Our target is a PaaI family thioesterase from Myroides: MSSRVVSVEKGQVVFELKGEEFHYNLIGSLHGGIISTVLDSAIGCSLLSTLEIGESFTSLDLKVNFLRRITADTPPLTTKTKIIHKGRTTAYLECELLDAEGKLYAHAVSNCMIFR

Our starting design is a minibinder of 79 residues: GKFEFEFDFIAHLLEILTEALEEENENEESRKILLRLFQNAFSQFKKAAKKAKEEGFDVDKFEFVIYEFDKVLDKLINQ

In silico complex, binder last:
Amino acid sequence: MSSRVVSVEKGQVVFELKGEEFHYNLIGSLHGGIISTVLDSAIGCSLLSTLEIGESFTSLDLKVNFLRRITADTPPLTTKTKIIHKGRTTAYLECELLDAEGKLYAHAVSNCMIFR
Amino acid sequence: GKFEFEFDFIAHLLEILTEALEEENENEESRKILLRLFQNAFSQFKKAAKKAKEEGFDVDKFEFVIYEFDKVLDKLINQ
Repeated sequence: MSSRVVSVEKGQVVFELKGEEFHYNLIGSLHGGIISTVLDSAIGCSLLSTLEIGESFTSLDLKVNFLRRITADTPPLTTKTKIIHKGRTTAYLECELLDAEGKLYAHAVSNCMIFR
Repeated sequence: GKFEFEFDFIAHLLEILTEALEEENENEESRKILLRLFQNAFSQFKKAAKKAKEEGFDVDKFEFVIYEFDKVLDKLINQ
């Protein structure tokens, strides 16, 4: 599985995911686990990029919807994160996994807690 | 084992962030964000390895990874 950061700005850290086959055959649900980890990383990195020095966060949950099959032939996919709500102690984010045409392969939402 | 699988993903993130930091030379704000992301992920990796060791798991290869990324972090901060 090949992932890289393709852009960085406050509130949006974009990951690129290439569907490489070495993880497809470990366990039947492993593909979902890899996708979920990339979405969680994009959400967490995007949220952290808006926090002050000394602040941290933890994810309270992560709900992932797997919408299109990802194979070795799938074009590169990128994450698009949206901070739906950010308060002093809580945040709610969503992340889409998209191809260059805007086709949606996966979607996640996460509630996070912010600490000082 | 499945425990090792989780460490592999965090190590992968650290490699991804290292590559991004090595390529980011012109934008100070982007570099600062990337360095914070690296330090956070690395802290999580070190805490997980410490907990695994306290629980009796063999962590030698994870401690080697920590040693390697300590050197990477020193280079990134001092450059």

The site combines the target's early strands, carrying V5, V8 and F15, with a helix carrying T37, C45 and L48, and the loop and strand beyond it. The binder lays two helices across this surface. Every structure and binding outcome here is predicted by a model, and none is measured. Each design changes the binder that is best so far, which I call the incumbent.

We begin with E24F, in the binder's first helix, where the glutamate has no lasting contact with the target. The change is predicted to make the binder stickier, and this design becomes the incumbent. The new ring rests on target V5, V6 and V8, and binder A20 and S30 settle against the same strand. Phenylalanine likely covers a greasy patch that a charged side chain cannot use.

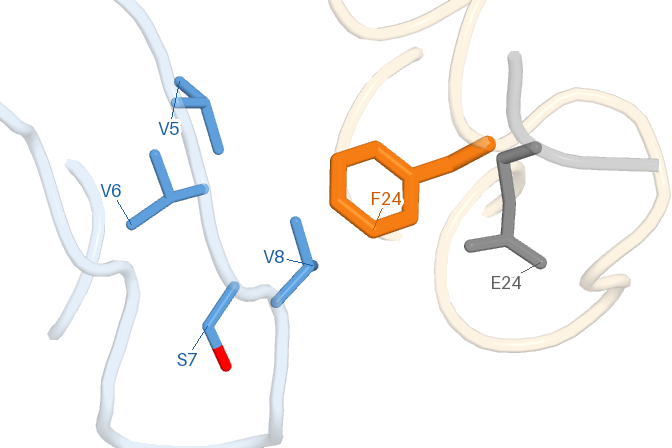
E24F beside target V5, V6 and V8, with the old side chain in gray, the new one in orange and target residues in blue. Each close-up shows one of several predicted models, with close polar atoms joined by dashes; the text goes by what most predictions agree on, which may be fewer bonds.

Next is I16V/F24L/I33P. I16 lies against target S3 and R4, F24 against the three valines, and I33 against target V8, E9 and S49. Compared with the incumbent, this design is predicted to roughly preserve affinity, so the incumbent stays. The binder shifts: V16 meets target F15, P33 keeps only target V8, and L24 has no steady partner. New contacts, including a salt bridge from binder R36 to target E52, may offset the losses.

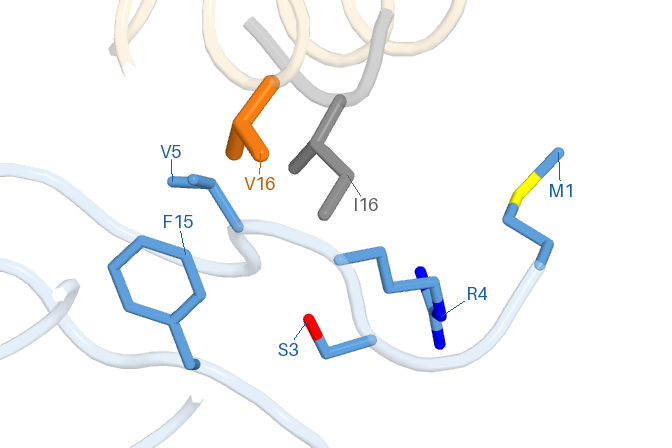
I16V with target S3, R4, V5 and F15.

Now take A20F/S30P/L37M. A20 touches target V5, S30 touches target V8, and L37 sits among target V13, C45 and L48. Introduced together, these changes severely impair predicted binding and are dropped. The pose moves, with F20 reaching target R4, V5 and F15, while binder F9 and L13 lose contacts. A bulky ring could displace the first helix, or proline could disturb the second, but we cannot separate the causes.

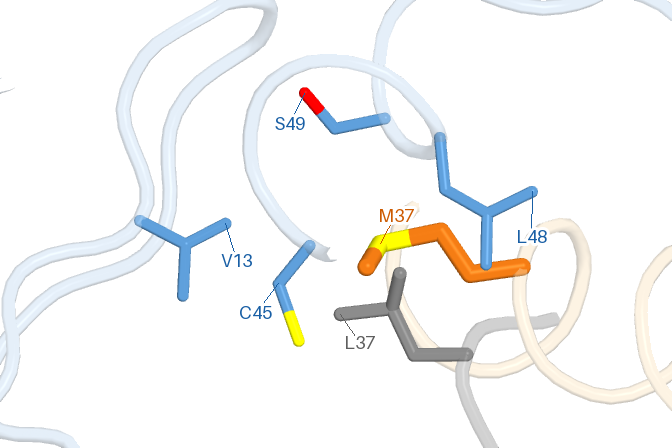
L37M with target V13, C45, L48 and S49.

In E23S/L34E/R36K, the outgoing E23 forms a salt bridge with target R4, L34 leans on target V8, and R36 hydrogen-bonds to the backbone of target L51 and E52. Computed binding is far down against the incumbent. The model cannot place this binder reliably, so we have no new contacts to read. Putting a charge against a valine is one plausible cost.

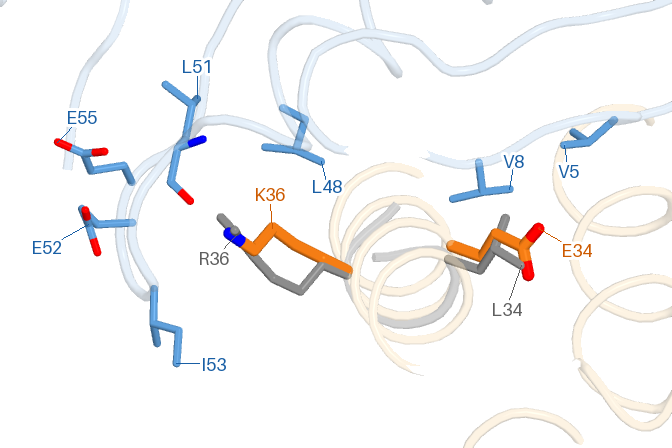
R36K and L34E, laid onto the earlier design's pose, near target V8, L51 and E52.

A20E/S30D/R36N replaces the small residues on target V5 and V8, along with that same arginine at the loop. Per the model, it probably impairs recognition of the target, and by a wide margin. Again no trustworthy pose emerges. Two acids facing a nonpolar strand may be poorly tolerated, though neither is tested alone.

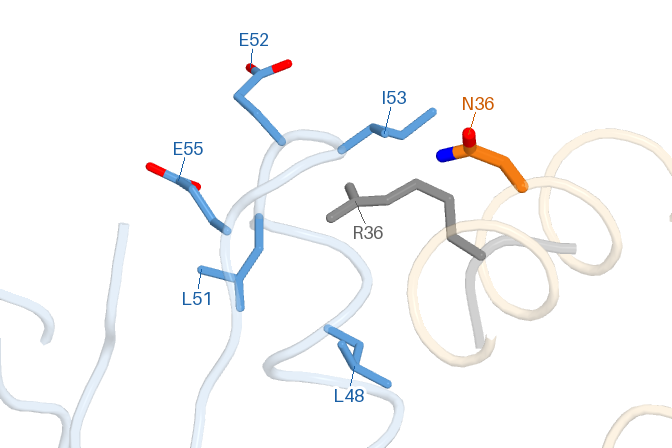
R36N with target L48, L51, E52 and I53.

With F24K, we exchange the ring on target V5, V6 and V8 for lysine. Once this change is present, the binder's hold is expected to loosen, so we keep phenylalanine. Lysine finds no stable contact, and binder A20 loses target V5. Like the original glutamate, it seems a poor match for a patch of valines.

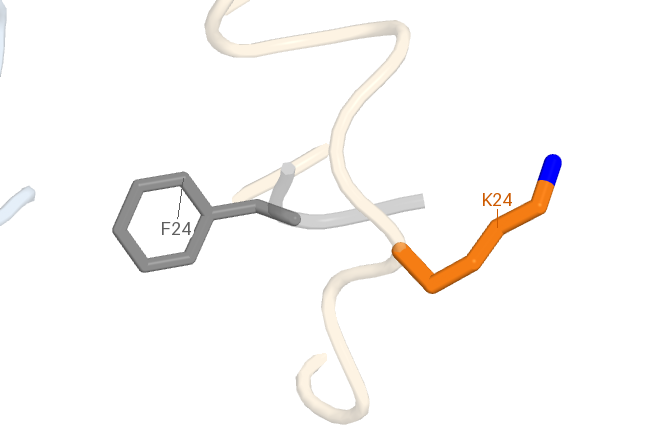
F24K, with the old binder laid onto the new pose and no target residue close enough to draw.

Moving to the second helix, N40H replaces an asparagine that touches target L48. The modelled binder is about as sticky as before, and the change is not kept. Histidine retains target L48 and also reaches F57. Notice that an extra contact need not bring a predicted gain.

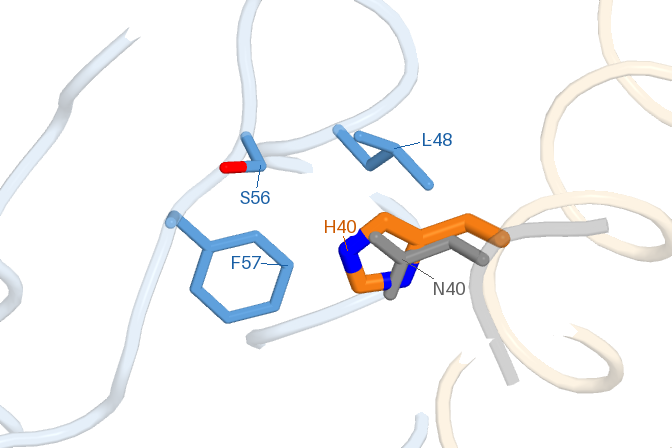
N40H with target L48, S56 and F57.

Consider I16L/F24H/Q44L. I16 rests on target S3 and R4, F24 covers the valines, and Q44 just brushes target F57. Relative to the incumbent, the design is predicted to reduce affinity greatly. L16 keeps the same partners, H24 only grazes target V5 and V6, and L44 makes no persistent contact. The more polar ring at position 24 is a reasonable suspect, although the other changes may contribute.

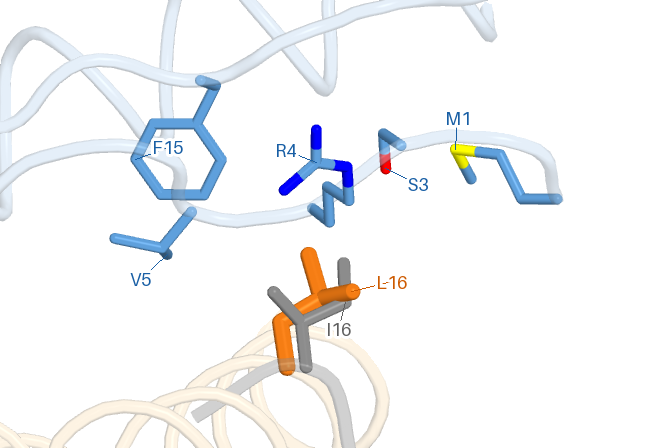
I16L with target S3, R4, V5 and F15.

L13V/S30N/N40H alters the residues lying on target F15, V8 and L48, respectively. In this binder, the combination sharply impairs modelled binding. V13 merely skims target S41, N30 stays on target V8, and binder F24 trades that valine for target S7. Since N40H alone is about neutral, suspicion falls on the other two changes. Valine may be too short to fill the leucine's place.

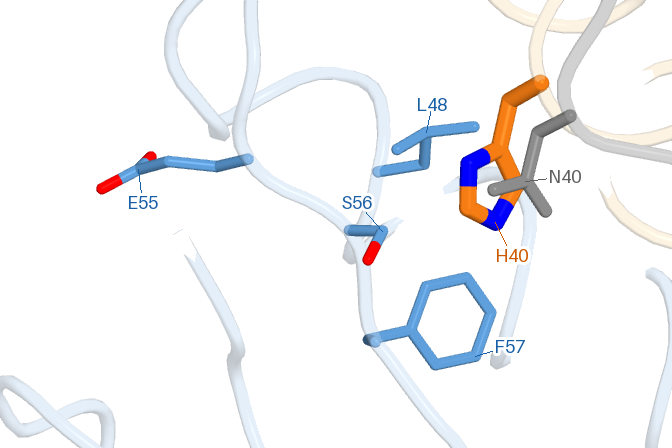
N40H with target L48, E55, S56 and F57.

Here is R36N by itself, removing the arginine that bonds to the backbone of target L51 and E52. Predicted binding is about flat against the incumbent, which we retain. Asparagine makes only glancing contact with target L48, so those hydrogen bonds appear dispensable. This also points toward the two acids as the trouble in A20E/S30D/R36N.

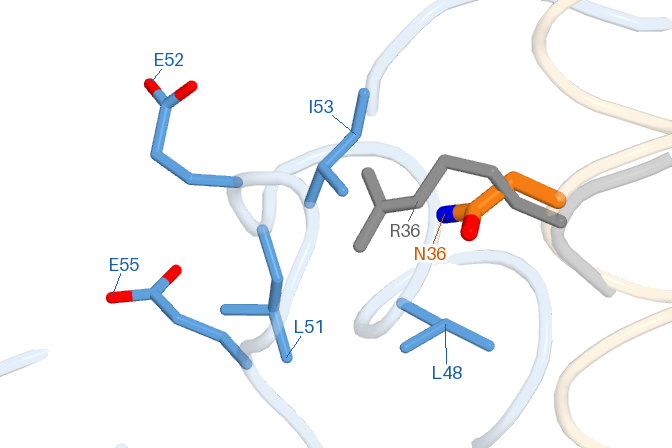
R36N beside target L48, L51 and E52.

R36V replaces the same loop-binding arginine with valine. According to the model, this likely impairs recognition. V36 has no regular partner, and binder L13 and F24 lose target F15 and V8, respectively. Asparagine also gives up the hydrogen bonds, so their loss is not explanation enough. Valine, which branches close to the backbone, may sit awkwardly at this point in the helix.

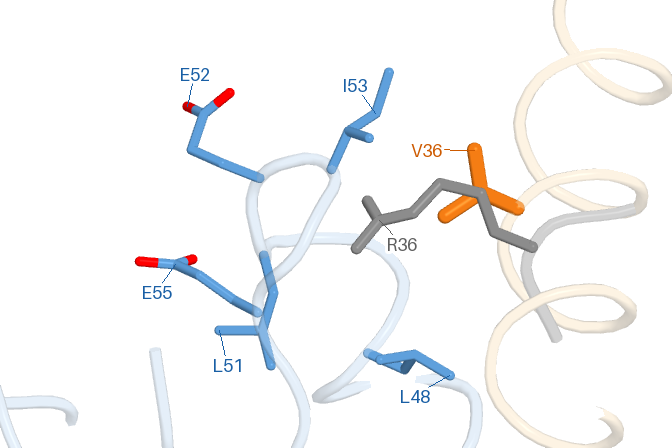
R36V beside target L48, L51 and E52.

We turn to E6R/S30K/L37V. E6 has no steady contact, S30 lies on target V8, and L37 meets target V13, C45 and L48. With these changes present, the predicted hold tightens, and all three pass into the new incumbent. R6 remains unengaged, K30 both touches target V8 and hydrogen-bonds to its backbone, and V37 sits on target C45, L48 and S49. Binder L13 gains target C45, while R36 and Q39 gain target I53. The smaller valine may let the helices settle differently, but no single change can take the credit.

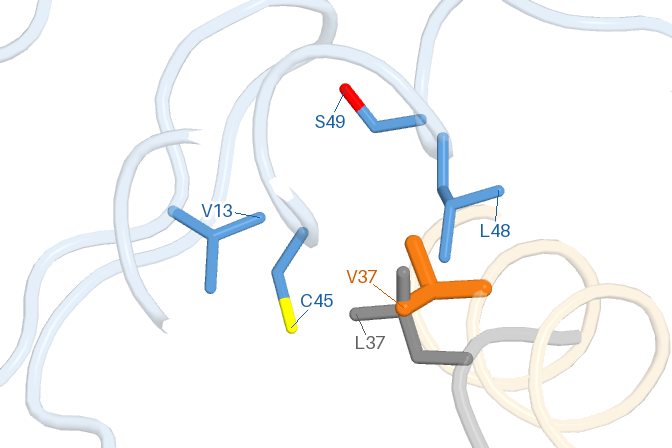
L37V with target V13, C45, L48 and S49.

Then comes N40L. In this incumbent, the asparagine hydrogen-bonds to the backbone of target E52 and G54. The change renders the binder stickier in the prediction, and we carry it forward. Leucine nestles against target L48, L51, E52 and I53, although binder F24 slips off target V8. Burying nonpolar surface here probably outweighs hydrogen bonds that water could also supply.

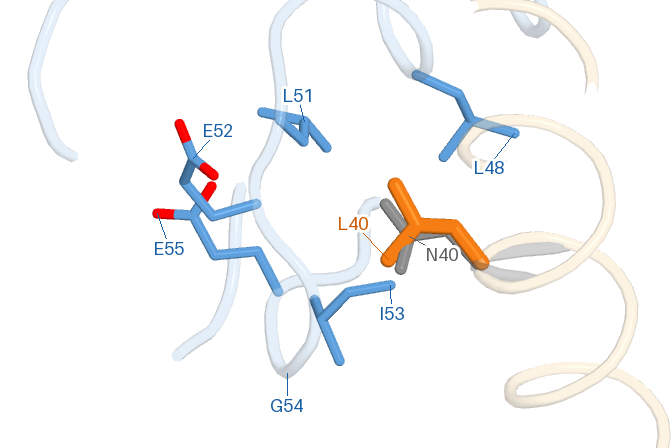
N40L with target L48, L51, E52 and I53.

F5P puts proline early in the first helix, replacing a ring with no consistent target contact in the incumbent. By comparison, affinity is predicted to be largely preserved, and we leave the change behind. Proline makes no steady contact either, while binder F24 regains target V8. Helices often tolerate proline near their start, which may apply here.

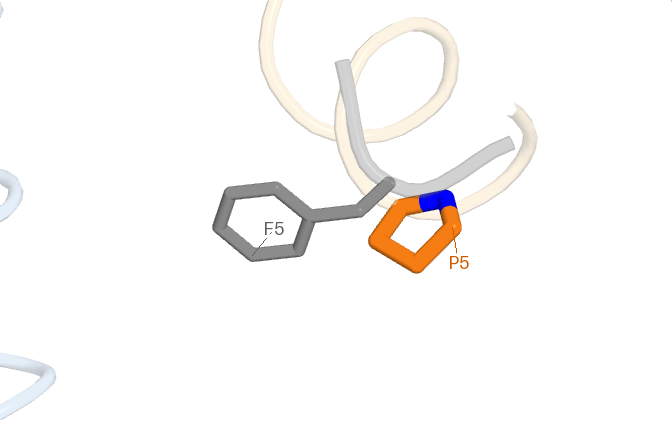
F5P, with no target residue near enough to draw.

In F9Q/E23D/K30F, we replace the ring on target T37, the salt bridge to target R4, and the lysine on target V8. When introduced, these changes have little effect on computed binding, so the incumbent stands. Q9 hydrogen-bonds to target T37, D23 loses the bridge, and F30 lies over target S7 and V8. Aspartate may be too short to reach, with the other new contacts making up for what is lost.

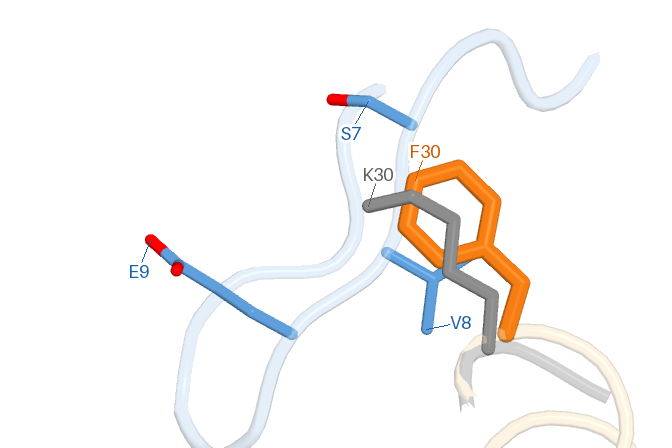
K30F with target S7, V8 and E9.

Now for L13Y/I16T/F24T. L13 contacts target F15 and C45, I16 contacts target R4 and F15, and F24 contacts target V5 and V6. Modelled binding falls far below the incumbent's. Y13 exchanges target F15 for S41, T16 keeps its neighbors, and T24 loses the valines. The salt bridge from binder E23 also goes. Making three hydrophobic positions more polar probably weakens this whole face of the helix.

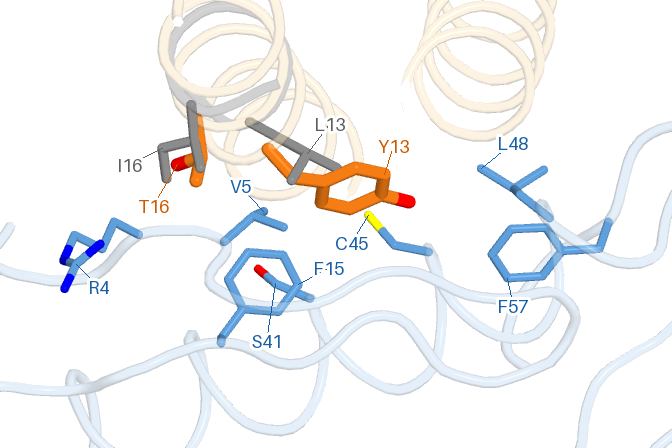
L13Y and I16T with target R4, F15, S41 and C45.

L40Y swaps out the leucine lodged against target L48, L51, E52 and I53. Per the model, recognition probably suffers, and severely. Tyrosine keeps target L48 but turns toward S56 and F57, hydrogen-bonding to the latter's backbone. Binder V37, Q39 and Q44 each lose a contact. The larger ring seems unable to take leucine's place by the loop without unsettling its neighbors.

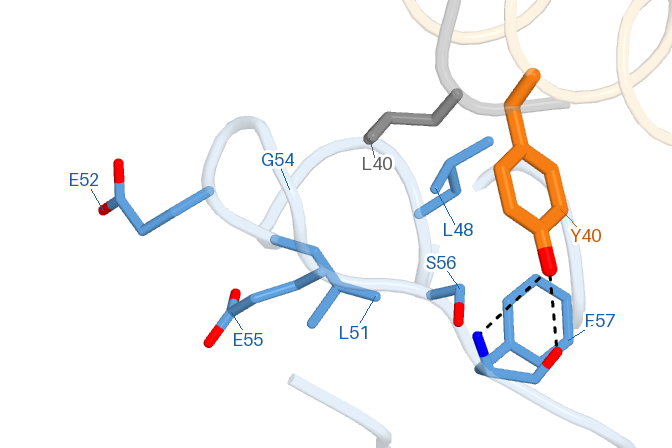
L40Y with target L48, L51, S56 and F57.

Q44M replaces a glutamine that touches target S56 and hydrogen-bonds to the backbone of target F57. With methionine present, the grip is expected to stay much the same, and the incumbent remains. M44 lies against both target residues, and binder F9 picks up target D40. Nonpolar contact appears to substitute about evenly for the hydrogen bond.

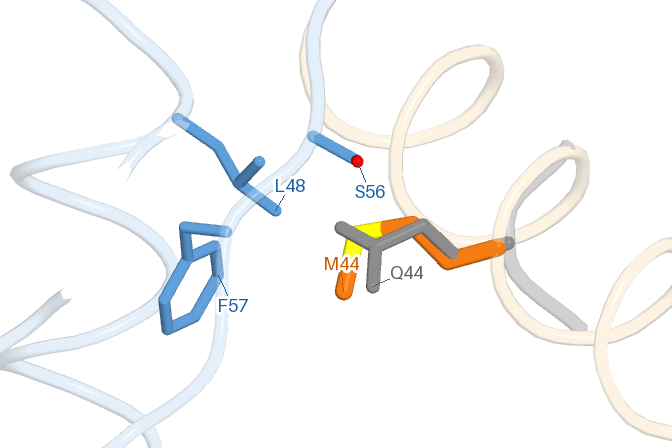
Q44M with target L48, S56 and F57.

The best design overall is therefore E6R/E24F/S30K/L37V/N40L. It is predicted to bind far better than the start, and its interface is modelled with confidence.

Here is its sequence: GKFEFRFDFIAHLLEILTEALEEFNENEEKRKILLRVFQLAFSQFKKAAKKAKEEGFDVDKFEFVIYEFDKVLDKLINQ

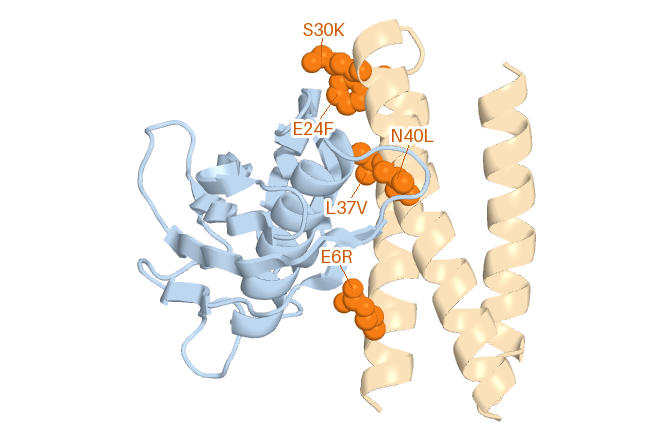
The whole final complex, with the target in pale blue, the binder in pale orange and side chains that differ from the start as orange spheres.

So what does this target want? The predictions most clearly favor two hydrophobic residues on the binder, each supported by single changes: phenylalanine at 24, over target V5 and V6, and leucine at 40, between target L48 and the adjoining loop. Around them, the favored design has a nonpolar face. Binder L13, I16, L17 and V37 cover the region of target F15, C45 and L48, while A20, I33 and L34 line the valine-rich strand.

Polar contacts complete the modelled interface: binder E23 pairs with target R4, R36 pairs with target E52, and K30 and Q44 bond to the target's backbone. These look more negotiable, since asparagine at 36, methionine at 44 and F9Q/E23D/K30F each leave predicted binding about level.

The predictions argue against a charge at binder position 24, valine at 36 and tyrosine at 40. More tentatively, because the evidence comes from combined changes, they discourage acids at 20, 30 and 34, shortening L13, and making the first helix's hydrophobic face more polar. Above all, they favor nonpolar side chains sized to fit the surface they cover.